Interviewer: What chemical problem does this site pose?

Designer: The target, a ubiquitin-like domain-containing protein from campanulids, presents strands bearing greasy side chains, bordered by loops with acidic groups and exposed backbone. A binder has to cover the nonpolar surface while satisfying the polar groups around it. Every structure here, and every verdict on whether binding rises, falls or holds, comes from computation rather than measurement.

Interviewer: The target's sequence is: MDALKVIVEILTGKVFNIQVDKDATVAELKREIEAQEDLPNNRLILMFEGSLLNGNEAPLFEYGVGEGSHVYLFFHVIDNESTENFLLYSQECILYQPLQPRDS

The starting binder is: SRLLRRRLRRIIAEVFARRFKLKPKYRLRVSLYVVPKPGSPGERVVVFNLTIFEAEGPEGREVLRLSTEEALALARDDPEKREEIERLREEILQ

The predicted pose of the binder on its target:
Amino acid sequence: MDALKVIVEILTGKVFNIQVDKDATVAELKREIEAQEDLPNNRLILMFEGSLLNGNEAPLFEYGVGEGSHVYLFFHVIDNESTENFLLYSQECILYQPLQPRDS
Amino acid sequence: SRLLRRRLRRIIAEVFARRFKLKPKYRLRVSLYVVPKPGSPGERVVVFNLTIFEAEGPEGREVLRLSTEEALALARDDPEKREEIERLREEILQ
């Protein structure tokens, strides 16, 4: 009876619902996503309201996730695809702070 | 040119940050690569990664990385930015 419906959206725009206990942790949400969508748990990265949900053991409510919350799902690239490219012009990348990047 | 690459990196980072309203504690890096085009010997293509860091300490910690295809999918709702990205990718090769 104390379940939350969390709305999850992946990069392609596909949206699905996951039900978890109201006190569920980030890890428990990831496990439910893995089970329902057949996705690898250890590659799941979740974002809510511009923040990554990094604390697997933290309850979702500590991030403000609740009934009907819209969470974005990304996948961690484990094979380090940056090494697939040896033709990088190797000039540094520009690091930005969001919204108003500074010229470096 | 250096200006074209800088502009391309800025647009990609801006598209991501605006799409998700990314909090200011994160930093973004766009890495550009010129690689052989698959299935087309002698042709080249610009690809890129978008990397998100949690800005703790001197270098920060990588917390998310997106491929070219993933980052382009994020621009699906902004066709003008999508088109600008593709135009710059072609111009860099010239």
């Amino acid at each position: 009876m104390d379940a939350l419906k969390v709305i999850v959206e992946i990069l392609t725009g596909k949206v699905f619902n996951i039900q978890v206990d109201k006190d569920a942790t980030v890890a428990e949400l990831k496990r439910e996503i893995e089970a329902q969508e057949d996705l690898p748990n250890n590659r799941l990265i979740l974002m809510f309201e511009g923040s990554l949900l990094n604390g697997n053991e933290a309850p979702l409510f500590e991030y403000g996730v609740g009934e009907g919350s819209h969470v974005y799902l990304f996948f961690h690239v484990i094979d380090n695809e940056s090494t697939e490219n040896f033709l990088l012009y190797s000039q540094e990348c520009i690091l930005y702070q969001p919204l108003q990047p500074r010229d470096s | 040119s250096r200006l074209l690459r800088r502009r391309l990196r800025r647009i990609i980072a801006e598209v991501f940050a605006r799409r998700f309203k990314l909090k200011p504690k994160y930093r973004l890096r766009v890495s550009l690569y010129v690689v052989p085009k698959p299935g087309s010997p002698g042709e080249r293509v610009v690809v890129f990664n978008l990397t998100i860091f949690e800005a703790e300490g001197p270098e920060g910690r990588e917390v998310l990385r997106l491929s070219t295809e993933e980052a382009l999918a994020l621009a699906r709702d902004d066709p003008e930015k999508r088109e600008e990205i593709e135009r710059l990718r072609e111009e860099i090769l010239q």

What does L64I do, in the binder's third strand?

Designer: It is predicted to weaken binding. Leu64 rests against the target's Ile45 and Phe74, whereas the mutant has no reliable docked position. Isoleucine branches closer to the backbone, which may fit poorly in this setting. The starting design stays.

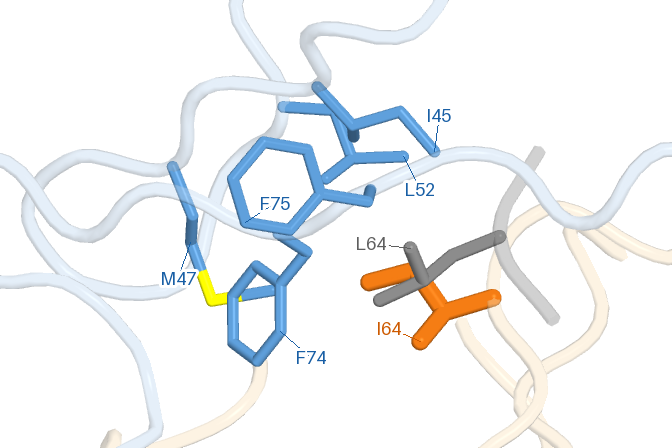
L64I near target Ile45, Met47 and Phe74, with the old side chain gray, the new one orange and target residues blue. The close-ups each come from a single predicted structure, whose polar contacts are dashed; some don't hold up in repeat predictions, and the text doesn't count them.

Interviewer: And F20Y, in the first helix?

Designer: Computed binding goes up, making this the best design so far. Like phenylalanine, Tyr20 lies against the target's Met47, Tyr72 and Phe74. The binder repositions, and its Arg76 gains contact with target Thr12. The added hydroxyl has no evident partner, so the gain may come from that adjusted fit.

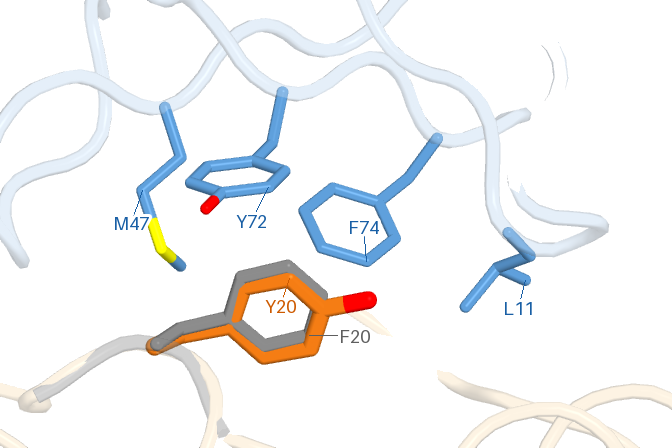
F20Y with target Met47, Tyr72 and Phe74.

Interviewer: With Tyr20 carried forward, what about L22N, in the following loop?

Designer: It is predicted to be strongly deleterious. Leu22 only grazes the target's Met47 and Gly50, yet with asparagine no dependable complex emerges. A polar amide may be a poor neighbor for methionine, or may unsettle the loop.

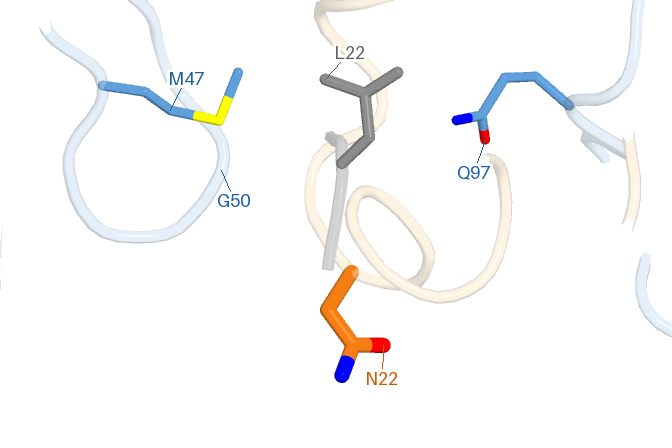
L22N, overlaid on the earlier design's pose, with target Met47, Gly50 and Gln97.

Interviewer: How does Y26F fare, in the first strand?

Designer: Computed binding drops sharply. The ring still meets the target's Ser51 and Leu52, but the hydrogen bond to the Leu52 backbone is gone and the binder moves. Since only the hydroxyl is removed, that bond probably helps anchor it.

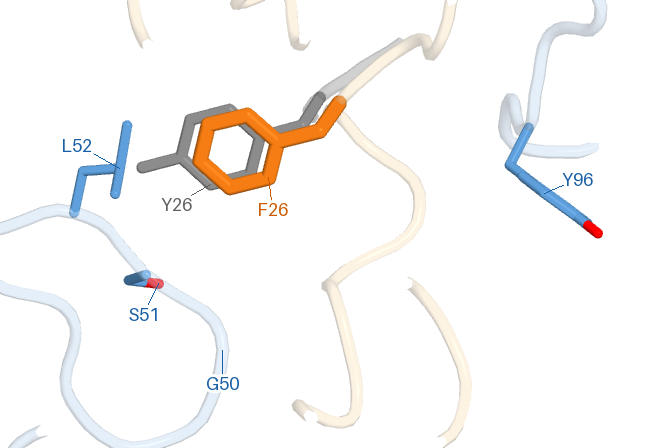
Y26F with target Gly50, Ser51 and Leu52.

Interviewer: What happens with K23R, in the loop before that strand?

Designer: The substitution is predicted to be harmful. Arginine keeps lysine's contact and backbone hydrogen bond with target Gly50, and adds a bond to the backbone of target Glu49. However, the binder shifts and its Arg76 loses a salt bridge to target Glu9, which may outweigh the local gain.

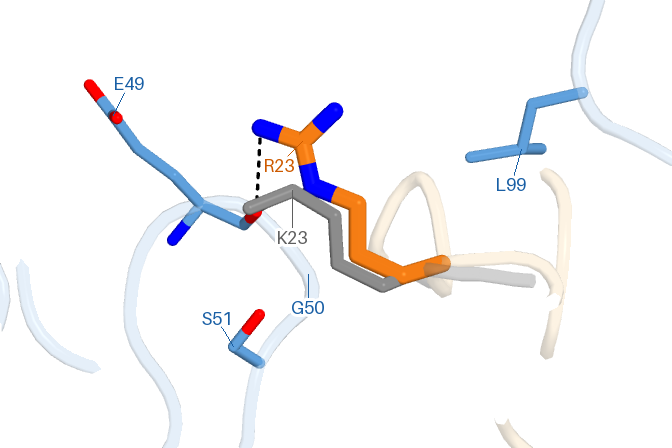
K23R with target Glu49, Gly50 and Ser51.

Interviewer: And Y26E?

Designer: It is predicted to weaken binding greatly, and the mutant cannot be placed with confidence. Glutamate lacks the ring that covers target Ser51 and Leu52, and normally cannot donate a hydrogen bond as tyrosine's hydroxyl does.

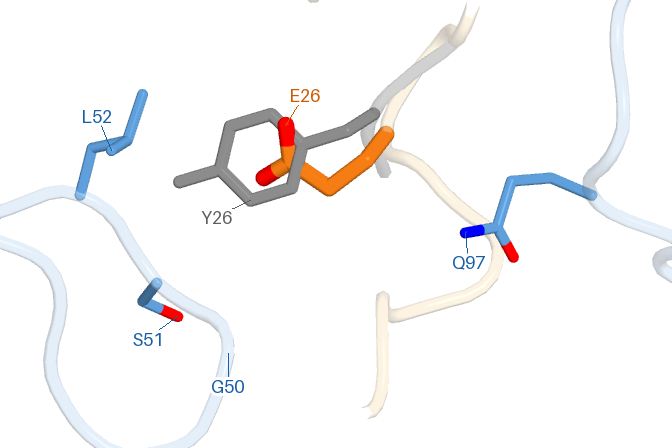
Y26E, overlaid on the earlier design's pose, with target Gly50, Ser51 and Leu52.

Interviewer: What does L64I do now that Tyr20 is present?

Designer: It is predicted to be strongly beneficial, and this becomes the best design so far. Ile64 keeps target Phe74 but leaves Ile45. As the binder resettles, its Leu22 presses against target Met47 and Pro98, and its Arg9 hydrogen-bonds to the backbone of target Glu92. It gives up contacts with target Asn54, Leu52 and Thr12, made by its Glu54, Val63 and Arg76 respectively. Only F20Y separates this from the earlier L64I mutant, so isoleucine's value appears to depend on position 20.

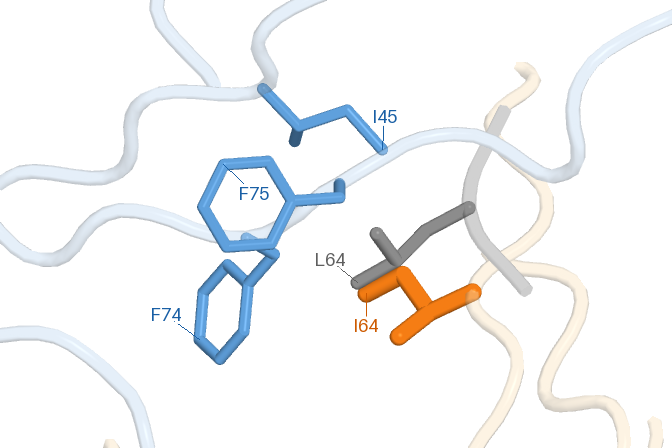
L64I with target Ile45, Phe74 and Phe75.

Interviewer: Keeping both substitutions, what about K21G, just past the first helix?

Designer: Computed binding falls steeply. Lys21 merely brushes target Gly50, and glycine brushes Glu49 and Gly50. But the binder moves, and although it gains contacts elsewhere, its Arg9 lets go of target Glu92 and Ile94, and its Ala13 leaves target Tyr96. Glycine's flexibility may alter the loop's shape.

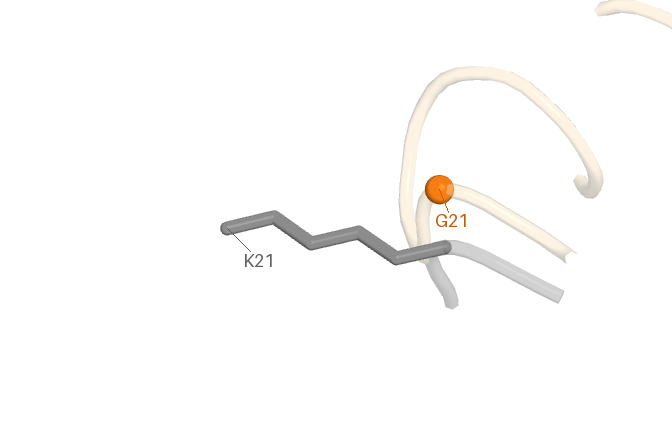
K21G, with the old binder overlaid on the new pose and no target residue close enough to draw.

Interviewer: What comes of I64Q?

Designer: It is predicted to be deleterious. Glutamine still touches target Phe74 and adds a hydrogen bond to the Phe75 backbone. The binder shifts, though, losing bonds to the backbone of target Glu92 and Ile94, along with its Glu62 contact with target Ile45. Its Arg61 also approaches the like-charged target Lys30. Together these changes may cost more than the amide gains.

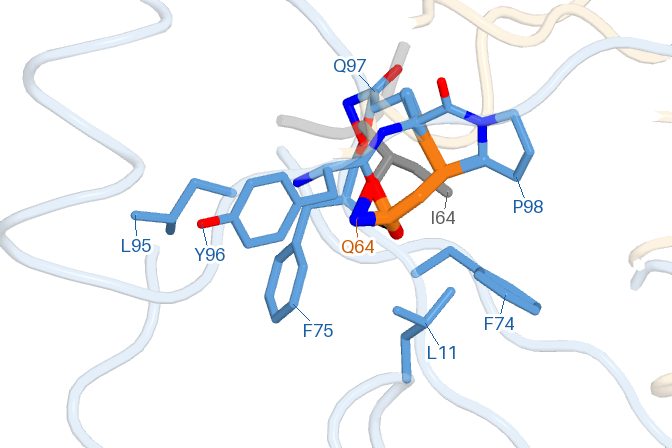
I64Q with target Leu11, Phe74 and Phe75.

Interviewer: And N49E, in the second strand?

Designer: That is predicted to be neutral, so it is not kept. Asn49 hardly reaches target Val77, and glutamate makes no lasting contact. Binder Arg9 loses its bond to the backbone of target Glu92, suggesting that this bond alone is dispensable.

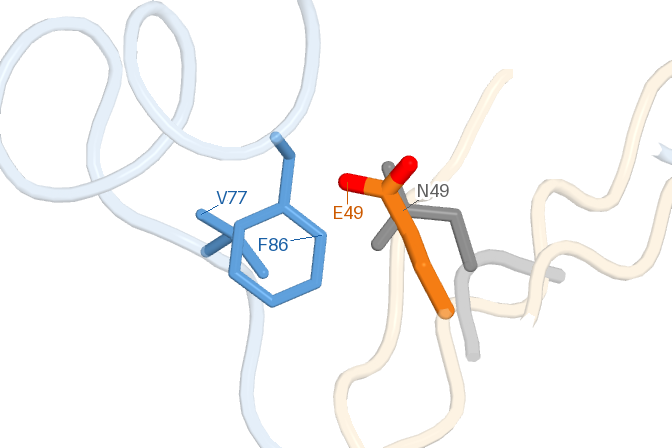
N49E with target Val77 and Phe86.

Interviewer: How does K21V do?

Designer: It is predicted to weaken binding severely. Valine skims target Gly50 just as lysine does, but the binder is displaced. Despite some new contacts, its Val30, Ile52 and Phe53 part from target Ile94, Leu52 and Leu95 respectively. Local contacts explain neither substitution at position 21. Glycine and valine may both disfavor the backbone shape that lysine allows.

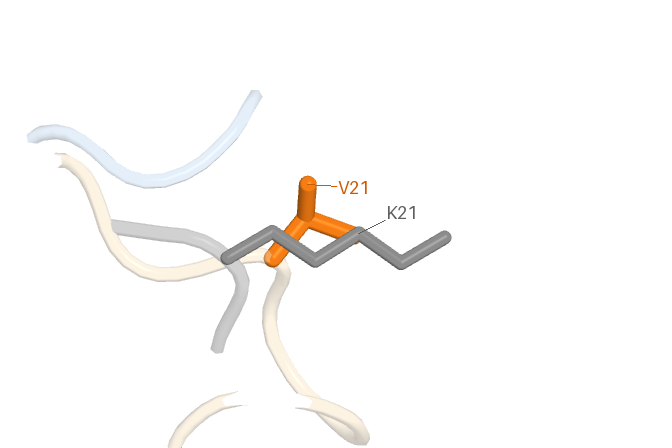
K21V, with no target residue close enough to draw.

Interviewer: What about Y26Q?

Designer: Computed binding goes down a long way, with no convincing placement for the mutant. Glutamine can donate a hydrogen bond but has no ring to lay against target Ser51 and Leu52. Taken with Y26F and Y26E, this suggests the site needs ring and hydroxyl together.

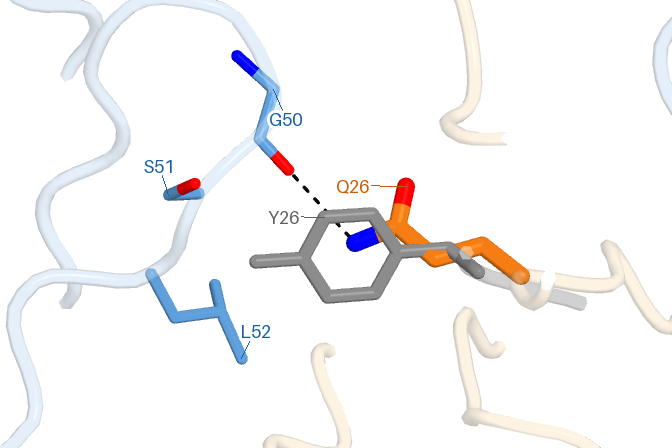
Y26Q with target Gly50, Ser51 and Leu52.

Interviewer: And E14I, in the first helix?

Designer: It is predicted to be harmless, though not an improvement. Glu14 leans on target Tyr96, while isoleucine finds no consistent partner. The backbone bond from binder Val30 to target Ile94 also disappears, so neither contact seems essential alone.

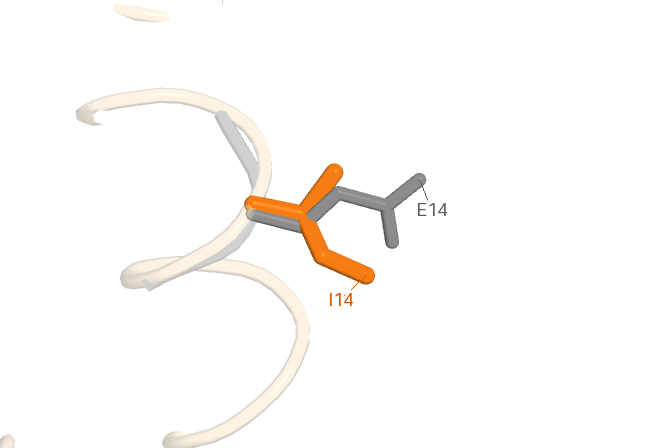
E14I, with the old binder overlaid on the new pose and no target residue close enough to draw.

Interviewer: What does L32M do, in the first strand?

Designer: Computed binding is essentially unchanged, and leucine stays. Neither side chain makes sustained contact with the target, which probably explains why one nonpolar residue can stand in for the other.

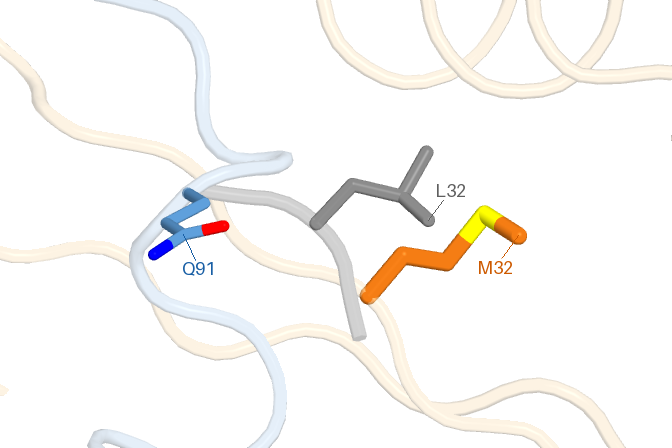
L32M with target Gln91.

Interviewer: And R27K, in the same strand?

Designer: The swap is predicted to be neutral and is not carried forward. Arg27 lies against target Gln97. Lysine keeps the charge but loses that contact, which apparently contributes little.

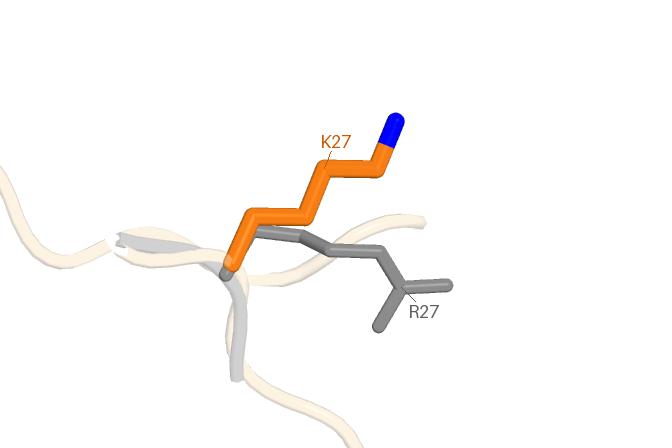
R27K, with the old binder overlaid on the new pose and no target residue close enough to draw.

Interviewer: How about Y33Q, further along that strand?

Designer: Computed binding holds about level, so tyrosine remains. Tyr33 lightly touches target Phe86 and Leu87, and glutamine settles against Phe86, while binder Glu62 loses a hydrogen bond to target His76. These changes may cancel, or simply be minor.

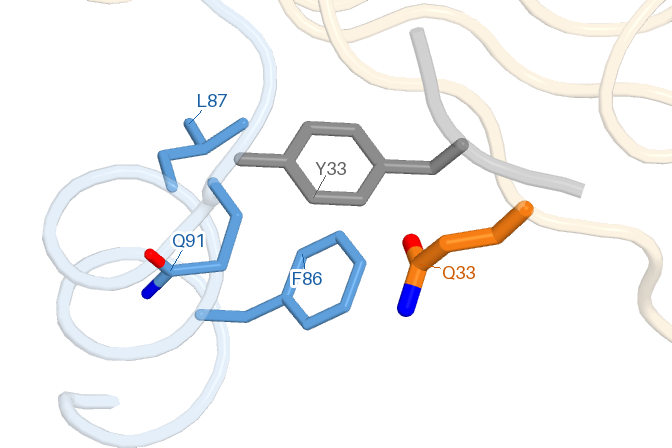
Y33Q with target Phe86, Leu87 and Gln91.

Interviewer: Which design is best overall?

Designer: The one carrying F20Y and L64I. It is predicted to bind far better than the starting design, with a confidently modelled interface. Its sequence is: SRLLRRRLRRIIAEVFARRYKLKPKYRLRVSLYVVPKPGSPGERVVVFNLTIFEAEGPEGREVIRLSTEEALALARDDPEKREEIERLREEILQ

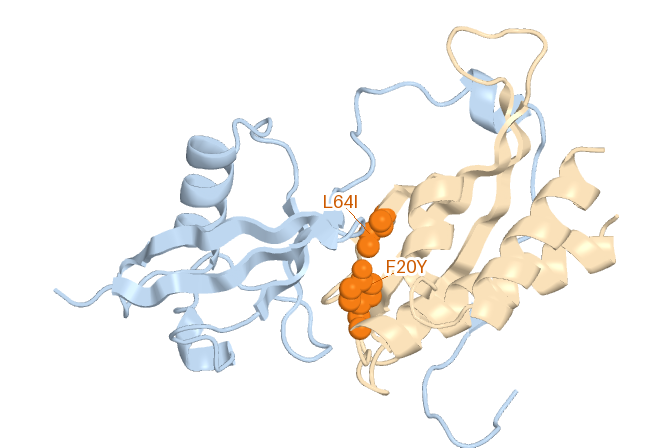
The final complex, with the target pale blue, the binder pale orange and the side chains that differ from the start as orange spheres.

Interviewer: So what does this target want from a binder?

Designer: The predictions favor nonpolar cover over the target's Met47, Tyr72 and Phe74, supplied by the binder's Phe16, Tyr20, Leu22 and Ile64, with isoleucine preferred at 64 only alongside Tyr20. They favor tyrosine at binder position 26, its ring against target Ser51 and Leu52 and its hydroxyl bonded to the backbone, and lysine at 21 and 23.

Around this core, the modelled binder pairs its Leu28 and Val30 backbone with target Tyr96 and Ile94, and its arginines form salt bridges with target Glu9 and Glu92. Binder positions 14, 27, 32, 33 and 49 tolerate the substitutions tried.

The predictions argue against polar amides at binder positions 22 and 64, glycine or valine at 21, and giving up either the ring or the hydroxyl at 26. They also caution against adding a local hydrogen bond at the expense of the wider fit, as with K23R and I64Q.